Side-chain replacements in a minibinder for Enterocin A Immunity

A tyrosine projects from a helix of the target, the Streptococcus protein Enterocin A Immunity, with an aspartate beside it and a leucine one turn along. None of the binders here has been made or assayed; structures and outcomes alike are computed.

Target sequence: MGKLVKEDLLNNVYDLVLSAETKEEERQVLLVFKNAVEAGKDFDKSVEKLASDLRKIGVKNISEKTKMSPNVNDFYKKISSYGLFEENLARGLAATGVIFH

Starting binder: SERARERRREREREFERARKRDAGVPRGSPEYLRALRELQRAVRRIQRAAAAGAYSKVKRLLLNRLARKVNSGKFSLADVRFLYSLIQDLFP

Backbone model:
């Protein structure tokens, strides 16, 4: 189960890193994730950190009246679903007003 | 800080302007074809280095996706220039 989901998530991250539509701040947190996985860090914890970093960008965007890249926003929705069972992230996202709706 | 936010927005605007300019360049033009050939040569060099063992498993997976993207041929000059700049950072 986890291997297929893991590979799909990595492929999505690679596509986002390689997309010109990805904003530089977003690309940097995706690269931090890639480097963590490359270094052999715990995959599930690395995904949780990536979700947290993207949420922080979303909160900053509200303050600065900017927007998350559409592709990154779609990806965040996917990893929210993936991480729900481990972190109760869905309840936290609803409470914070993150723009990833 | 407010100064950091302004610099961030300025960089975003500069990036968008450059992309719009390059997006208008025809794909058959000499400028486009030169940039595409440079990107393709860089990818081939990186592929040879990967075959020689230069990169981790994760970087090789990323390279596979990159090569597929380059071979698709469905991108603007802006995308070509972006990818060329990006791969210099990813595959030193």
């Amino acid at each position: 189960m986890g291997k297929l989901v893991k590979e799909d998530l990595l492929n999505n991250v690679y596509d986002l890193v390689l997309s010109a539509e990805t904003k530089e701040e977003e690309r940097q947190v995706l690269l931090v994730f890639k480097n963590a996985v490359e270094a052999g860090k715990d995959f599930d914890k690395s995904v949780e950190k990536l979700a947290s970093d993207l949420r922080k960008i979303g909160v900053k965007n509200i303050s600065e009246k900017t927007k998350m890249s559409p592709n990154v926003n779609d990806f965040y929705k996917k990893i929210s679903s993936y991480g729900l069972f481990e972190e109760n992230l869905a309840r936290g996202l609803a409470a914070t007003g993150v723009i990833f709706h | 800080s407010e100064r950091a936010r302004e610099r961030r927005r300025e960089r975003e605007r500069e990036f968008e302007r450059a992309r719009k300019r390059d997006a208008g360049v025809p794909r058959g033009s000499p400028e486009y074809l030169r940039a595409l050939r440079e990107l393709q040569r860089a990818v081939r060099r990186i592929q040879r280095a990967a075959a020689a063992g230069a990169y981790s498993k994760v970087k090789r997976l990323l390279l596979n996706r990159l090569a597929r993207k380059v071979n698709s041929g469905k991108f603007s000059l802006a995308d070509v220039r972006f990818l060329y700049s990006l791969i210099q950072d990813l595959f030193p």

Each mutant is compared with the working design, the best binder so far. Residues belong to the binder unless marked as the target's.

The first mutant carries L to F at position 83, in helix 4, where leucine rests against target L18. Is the predicted effect on binding a gain, a loss or neutral?

Result: Loss. No reliable bound arrangement emerges, so contacts cannot explain it, though the ring may be too bulky.

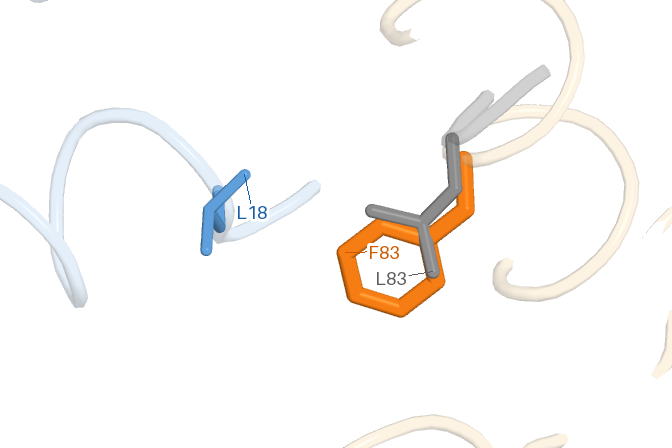
L to F at position 83 beside target L18, with the old side chain gray, the new one orange and the target residue blue. In every panel, a dashed line is a polar contact in that particular model; the text follows the consensus of the predictions, so the two can differ.

In helix 1, E12 only grazes target K23 and T66. Does E to Q at position 12 affect predicted binding?

Result: It seems to: modelled binding improves, and this becomes the working design. Q12 lies against target K23 and hydrogen-bonds to the backbone of target E24. Unlike glutamate, the neutral amide can donate hydrogen bonds, which probably suits this acidic stretch.

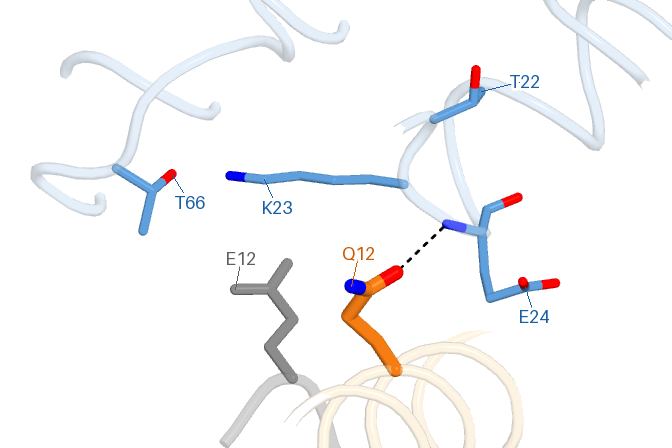
E to Q at position 12, with target T22, K23, E24 and T66.

In helix 3, L61 touches target Y14, while L62 touches target Y14, L18 and K34. Is a mutant with L to Y at position 61 and L to W at position 62 expected to out-bind the working design?

Result: No, it falls far short and cannot be placed confidently on the target. The rings may crowd target Y14, but neither can be blamed alone.

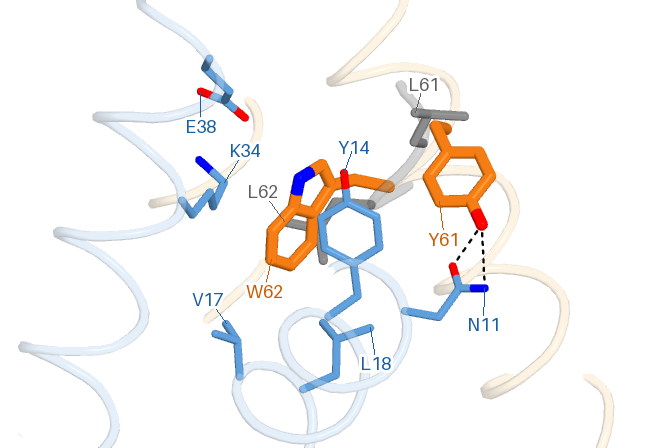
L to Y at position 61 and L to W at position 62, around target Y14, L18 and K34.

Loop residue S56 hydrogen-bonds to target E38, and V58 in helix 3 meets target Y14, K34 and E38. Take S to H at position 56 with V to I at position 58: predicted gain, loss or wash?

Result: Loss. H56 hardly reaches target E38. I58 contacts target V37 and E38 and makes a backbone hydrogen bond with target Y14, but stops packing against target Y14 and K34. Either larger side chain could be spoiling the fit.

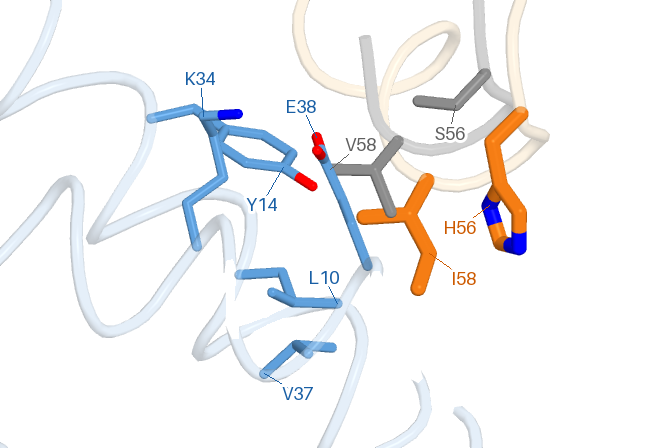
S to H at position 56 and V to I at position 58, near target Y14, K34, V37 and E38.

Neither E16 in helix 1 nor F75 in a loop touches the target consistently. Which way does predicted binding move with E to W at position 16 and F to L at position 75?

Result: Upward, and both replacements are kept. W16 settles against target E21, and Q12 adds hydrogen bonds to the backbone of target A20 and T22. L75 makes no lasting contact, so tryptophan, which also removes a negative charge near target E21, is the likelier cause, though no mutant isolates it.

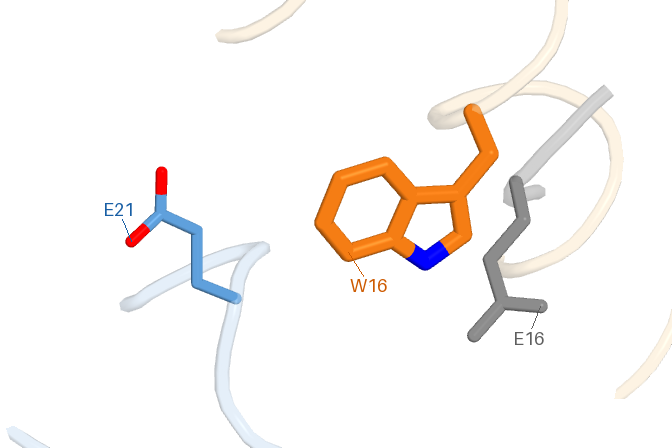
E to W at position 16, beside target E21.

R65 in helix 3 lies along target N11 and Y14 and forms a salt bridge with target D15. How would you label the predicted effect of R to N at position 65: gain, loss or neutral?

Result: Loss. N65 retains only target Y14. Although R68 picks up the bridge to target D15, that apparently cannot replace a long, positive side chain here.

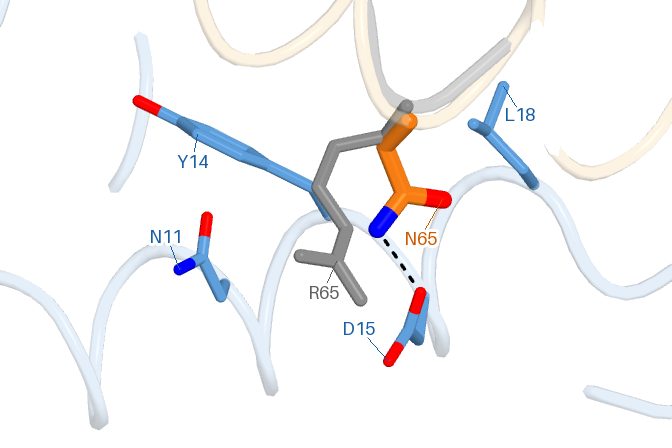
R to N at position 65, with target N11, Y14, D15 and L18.

While R65 bridges to target D15, F82 in helix 4 leans on target A20 and R27. Does R to V at position 65, with F to L at position 82, alter computed binding?

Result: It seems to: predicted binding weakens, and the binder shifts. V65 touches target N11, Y14 and L18, and L82 touches target S19, A20 and R27. Losing arginine may again matter, even though K69 now pairs with target D15, but the replacements' effects cannot be separated.

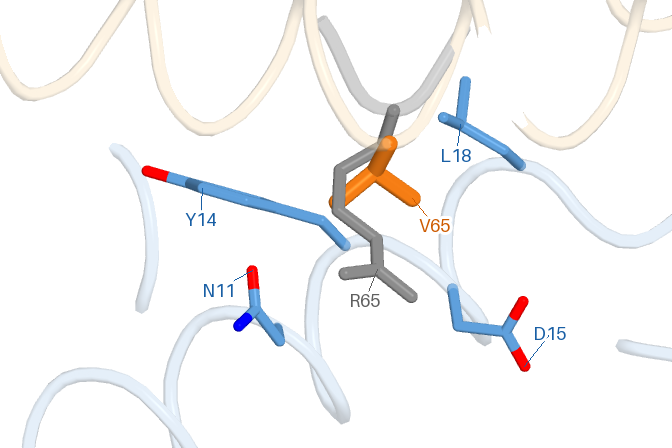
R to V at position 65, with target N11, Y14, D15 and L18.

K69 in helix 3 rests on target L18. Can K to Y at position 69 beat the working design in predicted binding?

Result: No, it falls far short. There is no dependable pose to inspect; perhaps a rigid ring fits poorly where lysine can bend.

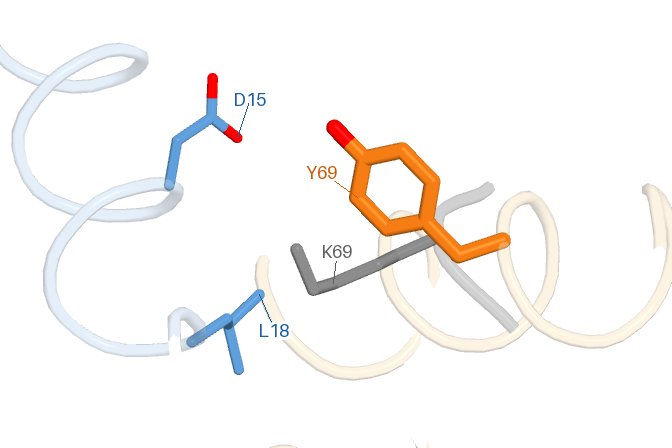
K to Y at position 69, laid onto the earlier design's pose beside target D15 and L18.

In helix 1, R8 touches target Q28 and forms a salt bridge with target E24, while F15 covers target A20. A quick check on R to Q at position 8 with F to L at position 15: modelled gain, loss or wash?

Result: A large loss. Neither new residue holds a target contact, Q12 loses target A20 and T22, and W16 leaves target E21. Helix 1 seems to loosen, through either replacement or both.

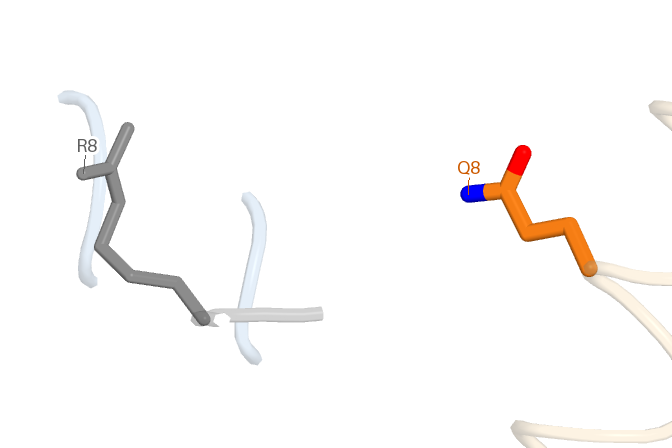
R to Q at position 8, with the old binder laid onto the new pose and no target residue close enough to draw.

K59 in helix 3 just brushes target E38. Where does predicted binding go with K to R at position 59?

Result: Nowhere; it stays about flat, and lysine remains. R59 forms a salt bridge with target E38 but approaches the positive target K34, so attraction and repulsion may cancel.

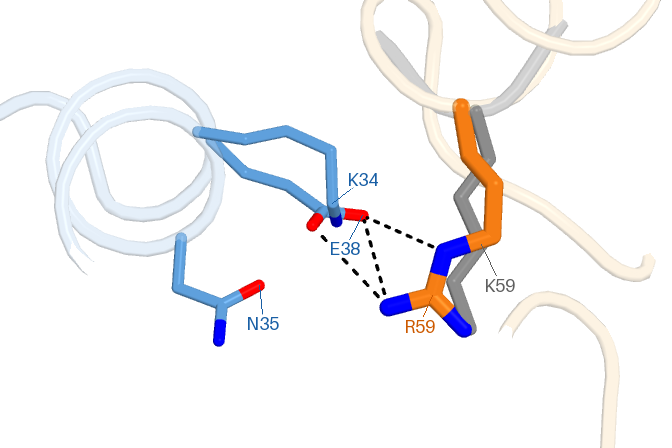
K to R at position 59, with target K34, N35 and E38.

L83 in helix 4 sits against target L18. Does L to M at position 83 count as a gain, a loss or neutral for predicted binding?

Result: Loss. Methionine scarcely reaches target L18. Since phenylalanine also fares worse, leucine's compact, branched shape probably matters more than hydrophobicity alone.

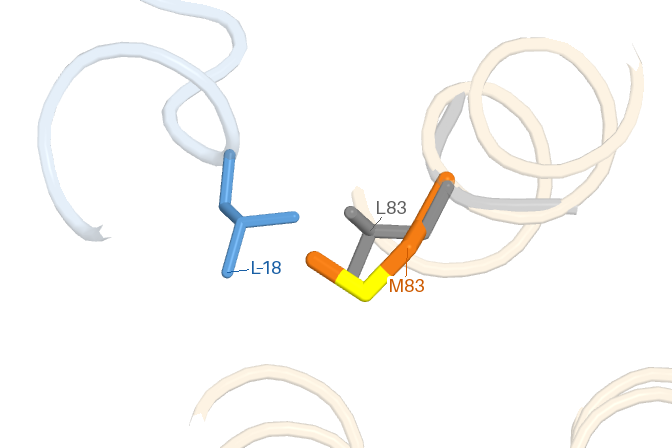
L to M at position 83, beside target L18.

R19 in helix 1 makes a salt bridge with target E21. Does R to Y at position 19 change modelled binding?

Result: Apparently so: predicted binding weakens. Y19 lies on target A20 instead, and Q12 loses its hydrogen bond to that residue's backbone. The charge pair plausibly helps align helix 1 with the target's loop.

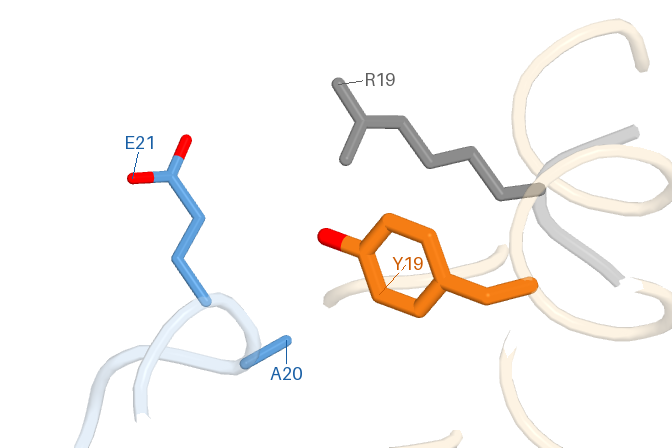
R to Y at position 19, with target A20 and E21.

R8 in helix 1 pairs with target E24 and touches target Q28. Is R to E at position 8 expected to out-bind the working design?

Result: No, it falls far behind. E8 finds no stable partner, and both Q12 and F15 lose target A20. Repulsion from target E24 may push the helix away.

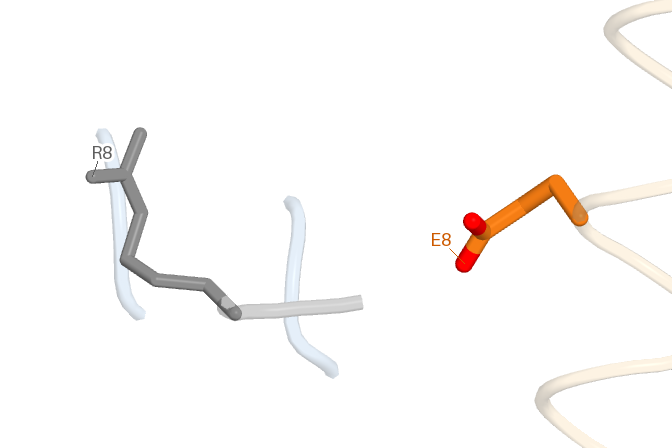
R to E at position 8, with the old binder laid onto the new pose and no target residue within drawing range.

In helix 3, L62 contacts target Y14, L18 and K34, and L66 also meets target L18. Consider L to Y at position 62 with L to S at position 66: computed gain, loss or wash?

Result: A large loss. Y62 touches target Y14, V17 and K34 but leaves target L18, which S66 only skims. Uncovering that hydrophobic side chain is a likely cost, though each replacement's share is unknown.

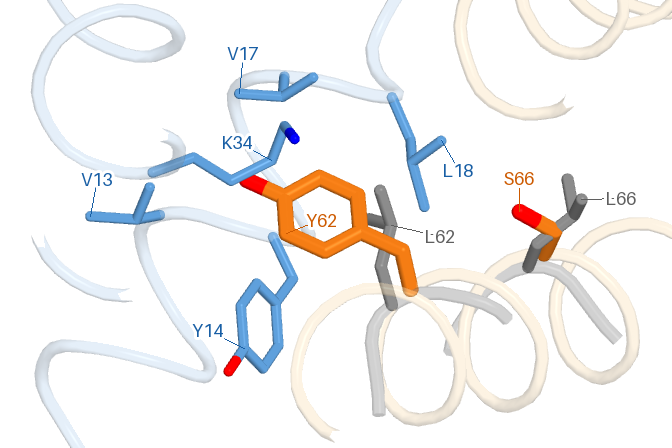
L to Y at position 62 and L to S at position 66, near target Y14, V17, L18 and K34.

Loop residue S56 touches and hydrogen-bonds to target E38. Which direction does predicted binding take with S to G at position 56?

Result: Neither; it stays roughly level, and serine remains. G56 has little contact with target E38, while V58 gains target V37. The hydrogen bond appears dispensable, or the new packing offsets it.

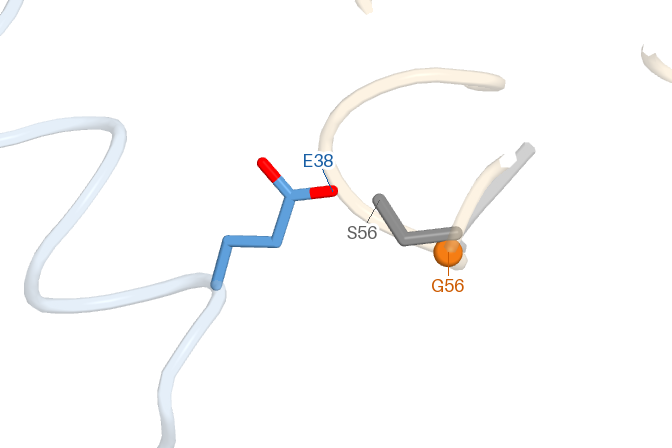
S to G at position 56, beside target E38.

F15 in helix 1 covers target A20. Which label fits the predicted effect of F to I at position 15: gain, loss or neutral?

Result: Loss. I15 merely grazes target E24, Q12 loses target A20, and R8 stops packing against target E24 and Q28. Leucine here also misses target A20, suggesting that the ring's reach helps seat the helix.

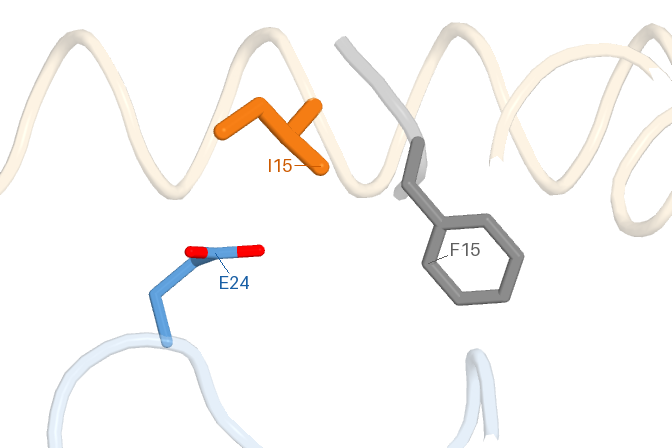
F to I at position 15 near target E24, with the old binder laid onto the new pose.

R65 in helix 3 spans target N11, Y14 and D15. Does R to W at position 65 affect predicted binding?

Result: It seems to: modelled binding weakens sharply, leaving no trustworthy pose to examine. Like asparagine and valine, tryptophan cannot form a salt bridge with target D15, and its bulk may add crowding.

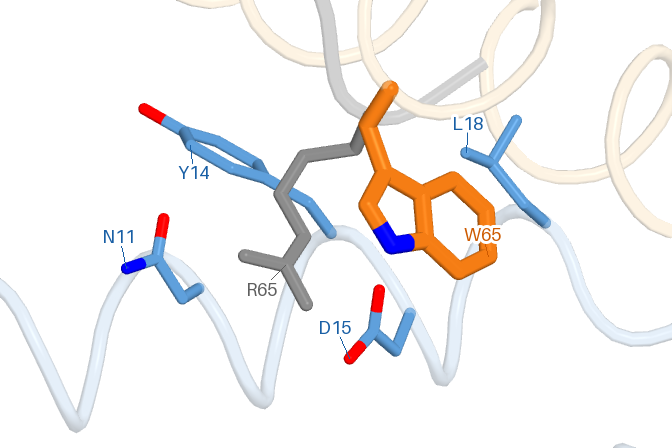
R to W at position 65, laid onto the earlier design's pose with target N11, Y14, D15 and L18.

R8 in helix 1 lies against target Q28 and bridges to target E24. Can R to G at position 8 surpass the working design in predicted binding?

Result: Yes, it can, and it is kept. G8 hardly touches target E24, but R9 now packs there, R5 reaches target Q28, and V58 gains target V37. The salt bridge is evidently unnecessary. Removing the side chain may make room for neighboring arginines, as glutamine and glutamate would not.

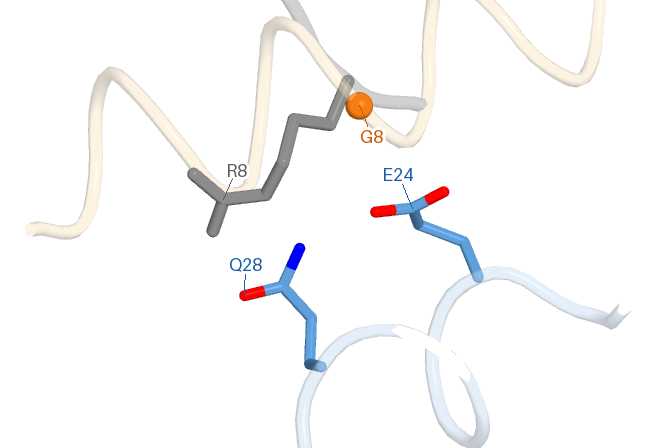
R to G at position 8, with target E24 and Q28.

The best design, predicted to bind far better than the start, combines R to G at position 8, E to Q at position 12, E to W at position 16 and F to L at position 75.

Final binder: SERARERGRERQREFWRARKRDAGVPRGSPEYLRALRELQRAVRRIQRAAAAGAYSKVKRLLLNRLARKVNSGKLSLADVRFLYSLIQDLFP

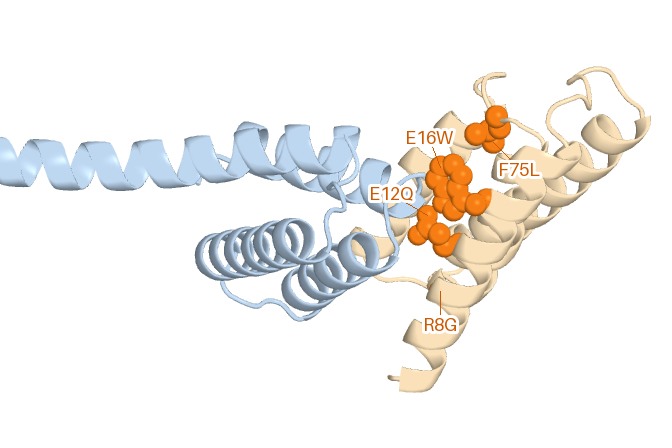
The final complex, with the target pale blue, the binder pale orange and side chains that differ from the start as orange spheres.

Around target Y14 and L18, the predictions favor compact hydrophobic side chains: valine at position 58 and leucines at 61, 62, 66 and 83, though only 83 is varied alone. Beside them, they favor arginine at 65 for target D15 and flexible lysine at 69. Along the target's loop from A20 to K23, they favor a hydrogen-bonding amide at 12, phenylalanine at 15, probably tryptophan at 16, and arginine at 19 for target E21.

Glycine is the best of the residues tried at position 8, while glycine at 56 and arginine at 59 make little difference. The predictions argue against new aromatic bulk around target Y14 and L18, a negative charge facing target E24, and giving up the arginines that pair with target D15 and E21.